The target was a HEPN domain-containing protein from Pseudomonadota.

Target sequence: MSFNPVEFYQLASILFGQQKGAAQYSESFTRTVISRAYYSAFLVARNQSGINKSTKDVHQEVRDYFRSSGKAKIANQLDDLRTRRNDADYQIDKNLTSRDSGIALKLSESILKEFKSI

Starting binder sequence: MEEIKRLLEQLIRAIERESGDEERAAEYVARIRALIEEGGPEGLLVAALIAIRFVEEGLSEEVDRLTYRLGKAIERAQRQ

Folding the sequences together gives this model.
């Protein structure tokens, strides 16, 4: 089965729906939703940019590409979403809730719709 | 839960092999292994969710597929 980056957004949506039933693990679901929402949007954006790198710098390069190409809104949304993903990964003590994962899903949705991937 | 454990172990090995951010990878893998060893079924679930989050830029299609499969295994377990 071929892999489609949009499937990570779909997974994020599924896990978002499961957060309420997760009880004491709700925050772990929330953080993973944010992560997958970002990654889906990033991969689609990278494919659209034609950048084909697998290094840490590629996230910045993709944002720079869209900013310099007259699509600053996409670059800003990717930047916001990556900041949220970094909070989910690095800010272990930060209180993240379904409001945070919901925002991440909406940002991801906006980016994916702009590229007509959904 | 055996499917989750199997996929998680495969994903951990792939992360260790492929990660460009060795310091971050080591930190995550240590947390994940501790949860697997000490957390029972609930620790395994949390470990799987953490491992999925680690997957970011610069990793392979193999890691992406393992992450996706692991997420689906979590979904199946939660529906039980």
């Amino acid at each position: 089965m071929s892999f489609n980056p949009v499937e990570f957004y779909q997974l994020a949506s599924i896990l978002f729906g499961q957060q309420k039933g997760a009880a004491q693990y709700s925050e772990s679901f929330t953080r993973t939703v944010i992560s997958r929402a970002y990654y889906s949007a990033f991969l689609v954006a990278r494919n659209q940019s034609g950048i084909n790198k697998s290094t840490k710098d590629v996230h910045q390069e993709v944002r720079d590409y869209f900013r310099s190409s007259g699509k600053a809104k996409i670059a800003n949304q990717l930047d916001d979403l990556r900041t949220r993903r970094n909070d989910a990964d690095y800010q272990i003590d930060k209180n993240l809730t379904s409001r945070d994962s919901g925002i991440a899903l909406k940002l991801s949705e906006s980016i994916l719709k702009e590229f007509k991937s959904i | 839960m055996e499917e989750i454990k199997r996929l998680l172990e495969q994903l951990i090995r792939a992360i260790e092999r492929e990660s460009g951010d060795e310091e971050r990878a080591a930190e995550y893998v240590a947390r994940i292994r501790a949860l697997i060893e000490e957390g029972g079924p609930e620790g395994l679930l949390v470990a799987a969710l953490i491992a999925i989050r680690f997957v970011e830029e610069g990793l392979s299609e193999e890691v992406d597929r393992l992450t996706y499969r692991l997420g689906k295994a979590i979904e199946r377990a939660q529906r039980q």

All structures here are models, and each outcome reflects a computed assessment of the interface, not a measured affinity.

Round 1 made I52D+E56Q+E61D in the starting binder, and predicted affinity fell. The variant could not be placed reliably on the target. In the parent, I52 on helix 3 had rested against target T32 and R36, the loop residue E56 had formed a salt bridge with target R85, and E61 on helix 4 had only grazed target F3. Putting a charge in place of a packed hydrophobic group and giving up a salt bridge were both plausible costs, but they could not be separated. The starting design remained the parent.

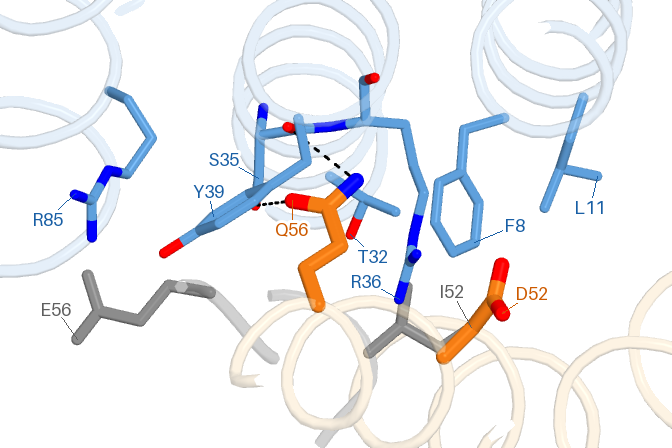
E56Q and I52D near target T32, R36 and R85, with old side chains in gray, new ones in orange and target residues in blue. Here and below, any dashes link polar atoms that lie close in one sampled model; some don't hold up in repeat predictions, and the text doesn't count them.

Round 2 tried Q78L near the end of helix 4, which left predicted binding essentially unchanged. Glutamine had lain against target Q18 and F29, whereas leucine only brushed target L15 and Q18. Binder E42 also lost its hydrogen bond to target Y25. The added hydrophobicity apparently found little surface to cover, and the change was not kept.

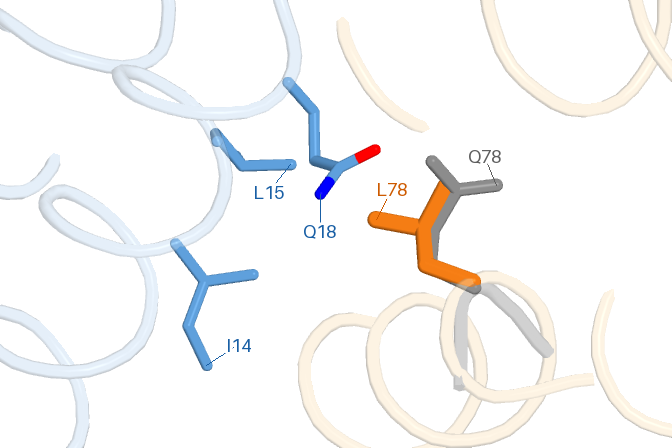
Q78L beside target I14, L15 and Q18, with the old binder superimposed on the new pose.

In round 3, L45I on helix 3 was predicted to strengthen binding. Leucine had contacted target F29, while isoleucine reached both F29 and Y25. Isoleucine branches closer to the backbone, and that shape may have fitted better against the aromatic pair. The gain came even though binder E42 again lost its hydrogen bond to Y25. This variant became the parent.

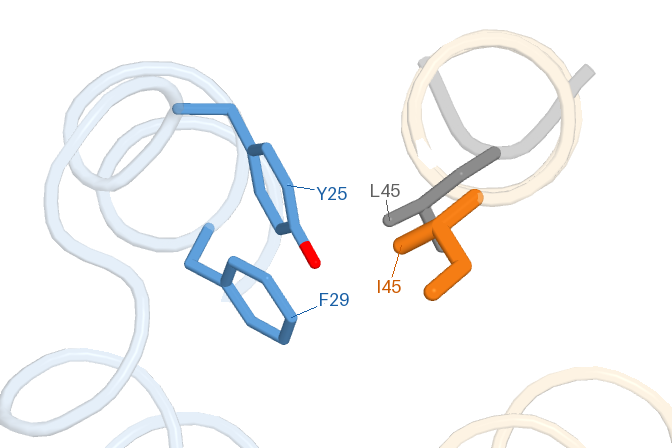
L45I with target Y25 and F29.

Round 4 introduced D64N on helix 4, and predicted affinity rose. Aspartate had sat against target F3 and F8 and hydrogen-bonded to target Y39. Asparagine kept the phenylalanine contacts without that bond. A neutral amide is cheaper to remove from water than a carboxylate, which may explain why it suited this aromatic patch. Elsewhere on the binder, E56 gained contact with Y39, K72 reached target I14, and R65 formed a hydrogen bond to the backbone of target S2. D64N was carried forward with L45I.

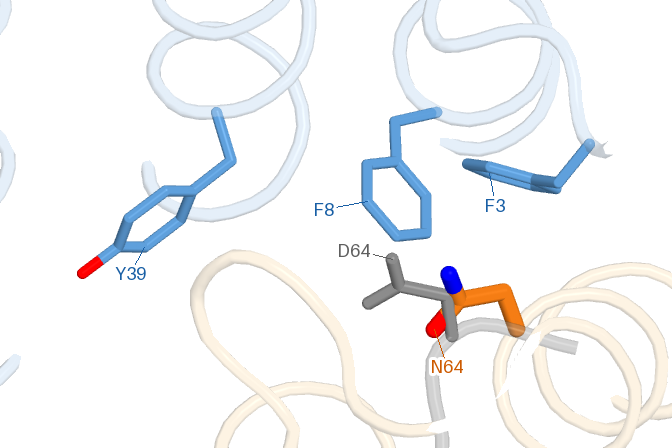
D64N among target F3, F8 and Y39.

The change in round 5, L49F on helix 3, was predicted to bind much worse. Leucine had been surrounded by target L15, S28, F29 and T32, with a backbone hydrogen bond to T32. Phenylalanine had the same neighbors but lacked the bond, and binder I52 lost contact with T32 as well. The ring was probably too bulky to let the helix seat closely. New hydrogen bonds from binder R24 and E56 to target Y90 did not compensate, and leucine stayed.

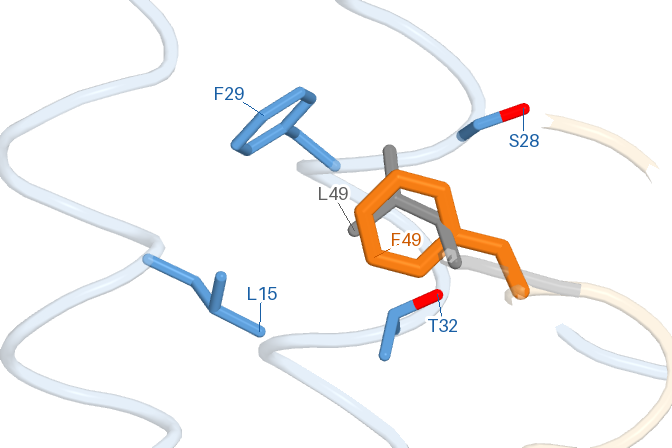
L49F with target L15, S28, F29 and T32.

Round 6 combined E42F+L49F+I52K, all on helix 3, and was computed to be strongly unfavorable. No dependable binding arrangement emerged. In the parent, E42 had hydrogen-bonded to target Q24 and leaned on Y25, while L49 and I52 both contacted target T32. L49F alone had already caused a large predicted loss, so the other changes could not be judged, although lysine at 52 would have put a positive charge near target R36. None was kept.

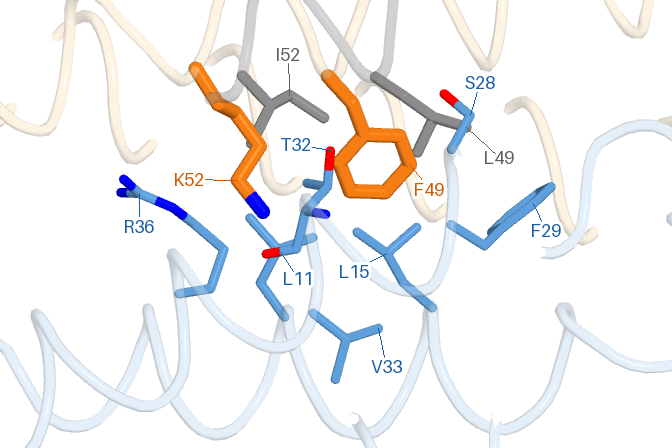
L49F and I52K near target F29, T32 and R36, with the variant overlaid on the earlier design's pose.

Round 7 returned to Q78L, now alongside I45 and N64, and predicted affinity held about level. The side chain traded glutamine's contact with target Q18 for one with target F29, while binder I45 shifted from F29 to Y25. This looked like a redistribution of packing with no net benefit, so the parent was retained.

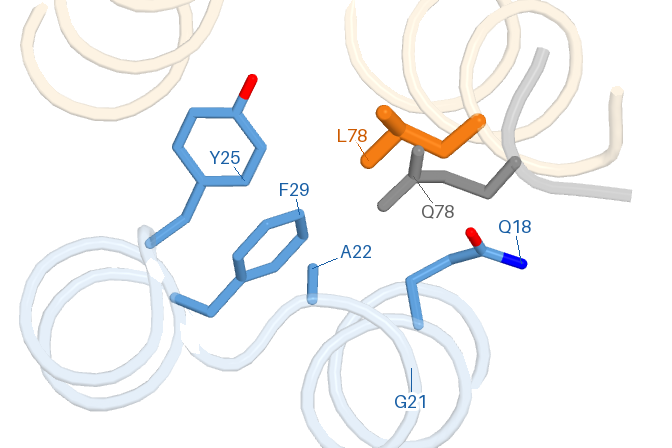
Q78L near target Q18, Y25 and F29.

With L49Y in round 8, predicted affinity decreased sharply. Leucine's fit among target L15, S28, F29 and T32 gave way to a complex too uncertain to interpret. Together with the phenylalanine result, this suggested that the site lacked room for an aromatic ring, and tyrosine would also have needed a partner for its hydroxyl. The change was dropped.

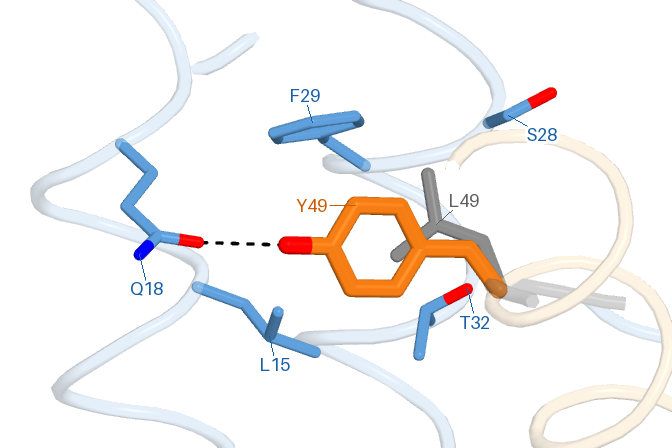
L49Y alongside target L15, Q18, S28, F29 and T32.

Round 9 placed E57W in the loop between helices 3 and 4, a change predicted to weaken binding greatly. Glutamate had lain against target Y39, whereas tryptophan contacted target S54 and V58. Binder R53 also lost its hydrogen bond to target T32. The large ring may have disturbed the seating of the loop, and it removed a negative charge from a region containing target R46 and K56. The parent stood.

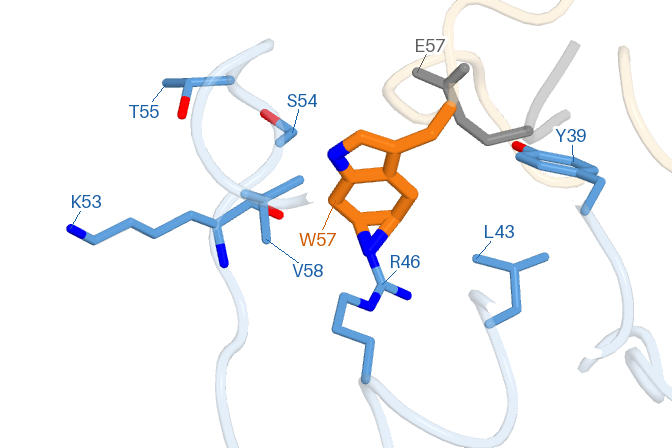
E57W near target Y39, R46, S54 and V58.

Round 10 tested E57M+E61D+Y68Q, and the variant was predicted to bind worse. Methionine kept the contact with target Y39 and added S54 and H59. D61 reproduced glutamate's contacts with target S2 and F3, including a hydrogen bond to the F3 backbone. On helix 4, Y68 had covered target L11 and I14, while glutamine met F3, E7 and L11 and hydrogen-bonded to the E7 backbone. These contacts did not account for the decline. Losing the charge at 57 was one possible cause, and the set was discarded.

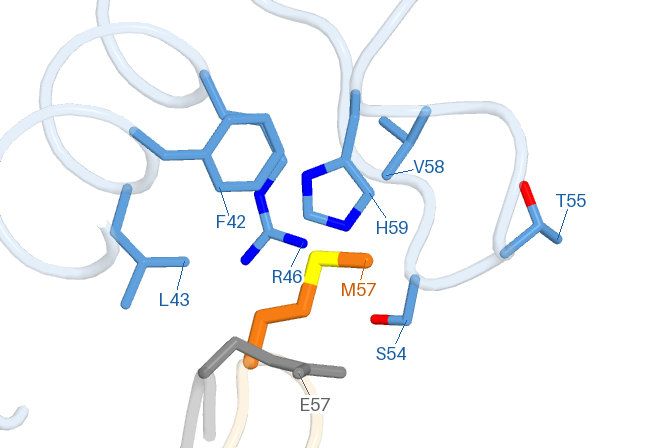
E57M with target R46, S54, V58 and H59.

E57K, in round 11, was computed to be highly unfavorable. The loop residue exchanged its packing against target Y39 for a backbone hydrogen bond to it, and binder R53 lost contact with target S35. Reversing the charge near target K56 and H59 plausibly turned an attraction into a repulsion. Glutamate was retained.

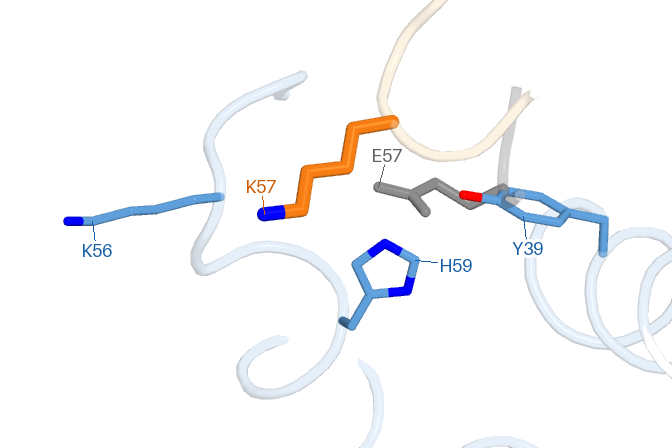
E57K near target Y39, K56 and H59, with the old binder aligned to the new pose.

In round 12, E57A lowered predicted affinity. Alanine still touched target Y39, and no other contacts changed, so the contacts alone offered no explanation. The result suggested that the carboxylate itself contributed, perhaps through longer-range attraction to the nearby basic residues. That also fitted the greater penalty for lysine. The parent was unchanged.

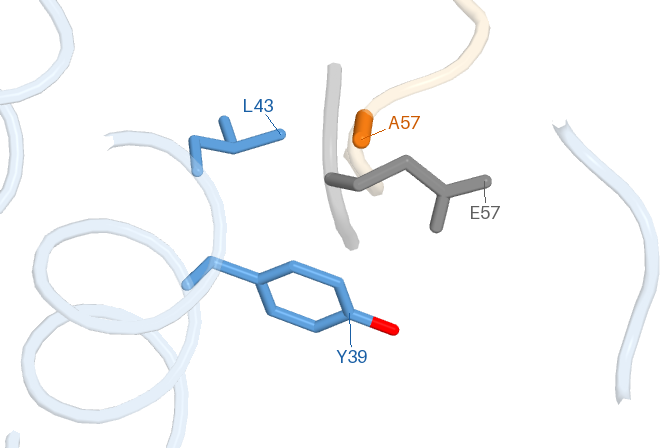
E57A beside target Y39 and L43.

Round 13 brought together E57N+E61Q+Q78N, and predicted affinity fell steeply. In place of glutamate's packing against target Y39, N57 made a backbone hydrogen bond to it and also bonded to target H59 and the S54 backbone. Q61 preserved the contacts with target S2 and F3, and N78 turned a packing contact with target Q18 into a hydrogen bond. The extra bonds may have been outweighed by the removal of negative charge at 57 and 61, though no single change could be blamed. The variant was set aside.

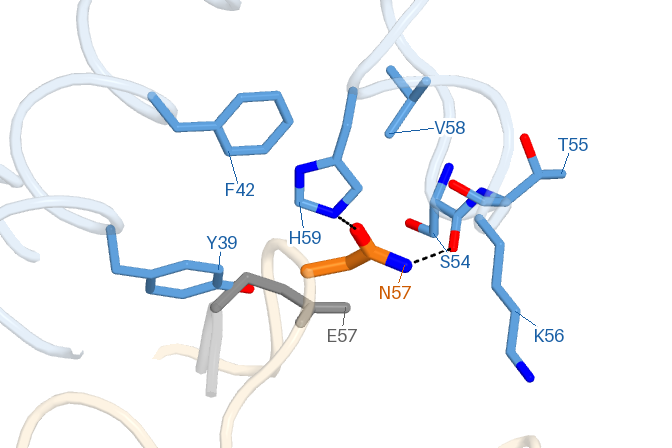
E57N among target Y39, S54, K56 and H59.

Round 14 made E42K on helix 3, with no appreciable effect on predicted binding. Lysine lost glutamate's hydrogen bond to target Q24 but still lay against Y25, a ring that binder I45 contacted as binder V46 left it. Either long side chain could apparently supply the packing, whatever its charge. The parent kept E42.

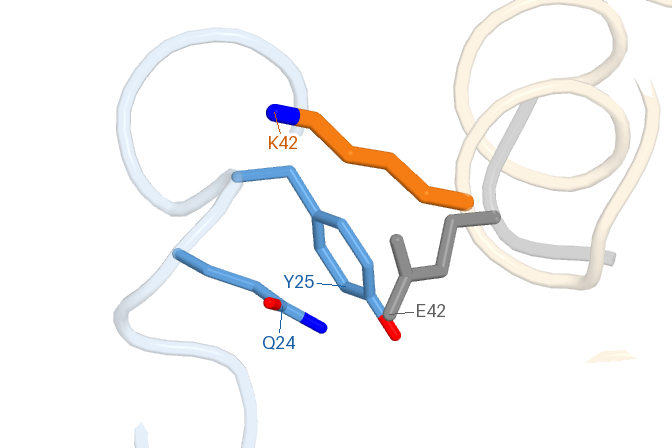
E42K next to target Q24 and Y25.

In round 15, E61K near the start of helix 4 was predicted to weaken binding. Glutamate had nestled against target S2 and F3 and hydrogen-bonded to the F3 backbone, but lysine found no lasting partner. A carboxylate can accept a hydrogen bond from a backbone NH and lysine's ammonium group cannot, which probably cost the binder some of its hold on the target's N-terminus. The change was rejected.

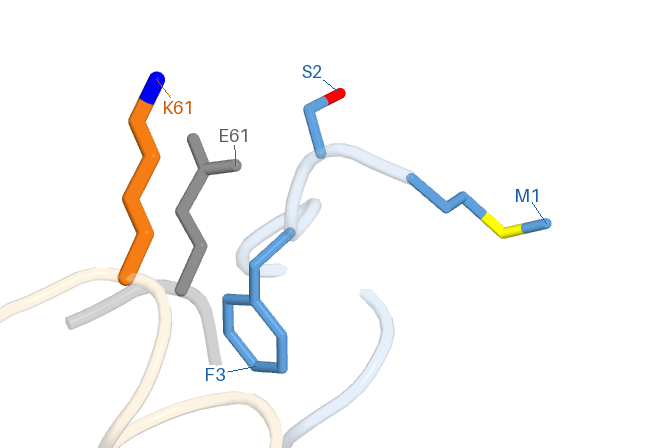
E61K by target M1, S2 and F3.

Round 16 applied E61D+Y68V+E75V along helix 4, and predicted affinity increased substantially. D61 maintained the contacts with target S2 and F3 and the hydrogen bond to the F3 backbone. Where Y68 had lain over target L11 and I14, the smaller valine settled against F3, E7 and F8. V75 kept glutamate's neighbors, target I14 and Q18, while presenting a nonpolar surface to them. Compact side chains may have let the helix fit better, but none of these changes was tested alone, and E61D had also appeared in unfavorable combinations. Binder R65 lost its hydrogen bond to target S2, as it had in many poorer variants, so that bond seemed dispensable. All three changes entered the new parent.

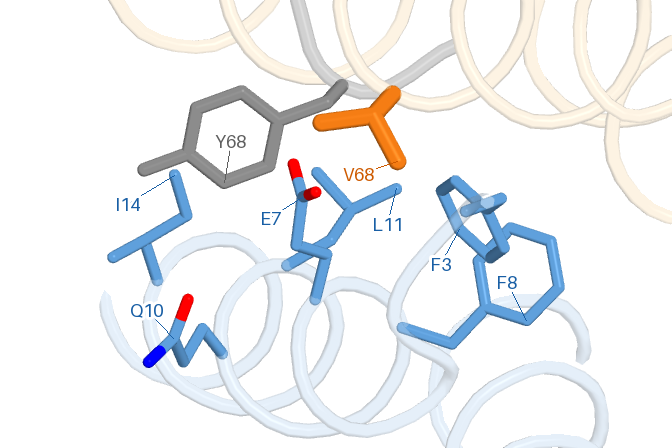
Y68V with target F3, E7, F8, L11 and I14.

Round 17 tried T67F on helix 4, which was computed to be unfavorable. Both threonine and phenylalanine contacted target F8, so the ring gained no new partner. Meanwhile, binder V55 lost its backbone hydrogen bond to target R36, the loop's contacts with target Y39 rearranged, and binder I45 lost target F29. The extra bulk probably shifted the binder, and threonine was kept.

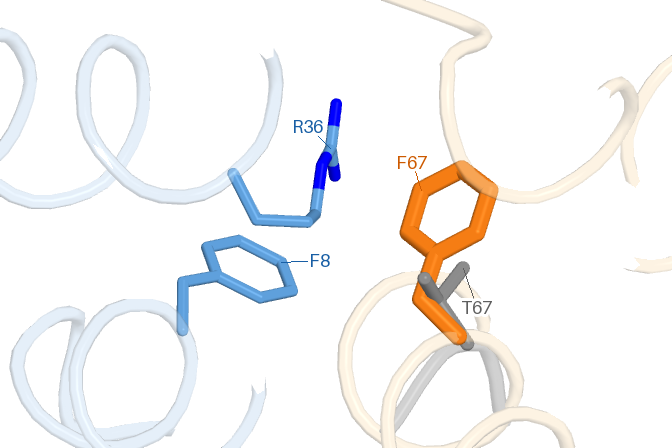
T67F near target F8 and R36.

The best design was the round 16 variant, carrying L45I+E61D+D64N+Y68V+E75V, and it was predicted to bind far better than the start, with a confidently modelled interface.

Final binder sequence: MEEIKRLLEQLIRAIERESGDEERAAEYVARIRALIEEGGPEGLIVAALIAIRFVEEGLSDEVNRLTVRLGKAIVRAQRQ

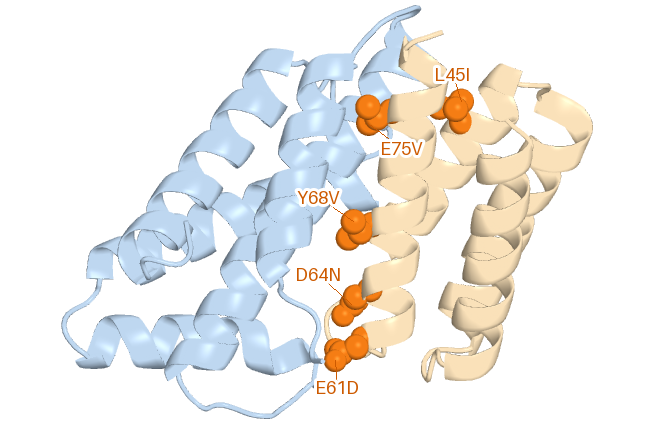
The whole final complex, with the target in pale blue, the binder in pale orange and side chains that differ from the start as orange spheres.

Against this target, the predictions favored closely fitted aliphatic side chains on helix 3: isoleucine at 45 against target Y25 and F29, and leucine at 49 against S28, F29 and T32. Binder I52 and R53 continued that surface across target R31, T32, S35 and R36, though I52 was changed only in combinations and R53 never. In the loop, the predictions preferred glutamate at 57 to every replacement tried, and in the final model it hydrogen-bonded to target Y39 and H59 while binder E56 paired with target R85.

On helix 4, they favored a hydrogen-bond acceptor at 61 for the target F3 backbone, neutral asparagine at 64 and small threonine at 67 by the F3 and F8 patch, and valines at 68 and 75, supported only as a set with D61. Positions 42 and 78 tolerated the single changes tried without gain. The predictions argued against aromatic rings at 49, 57 and 67, lysine at 57 or 61, and trading the negative charge at 57 for additional contacts.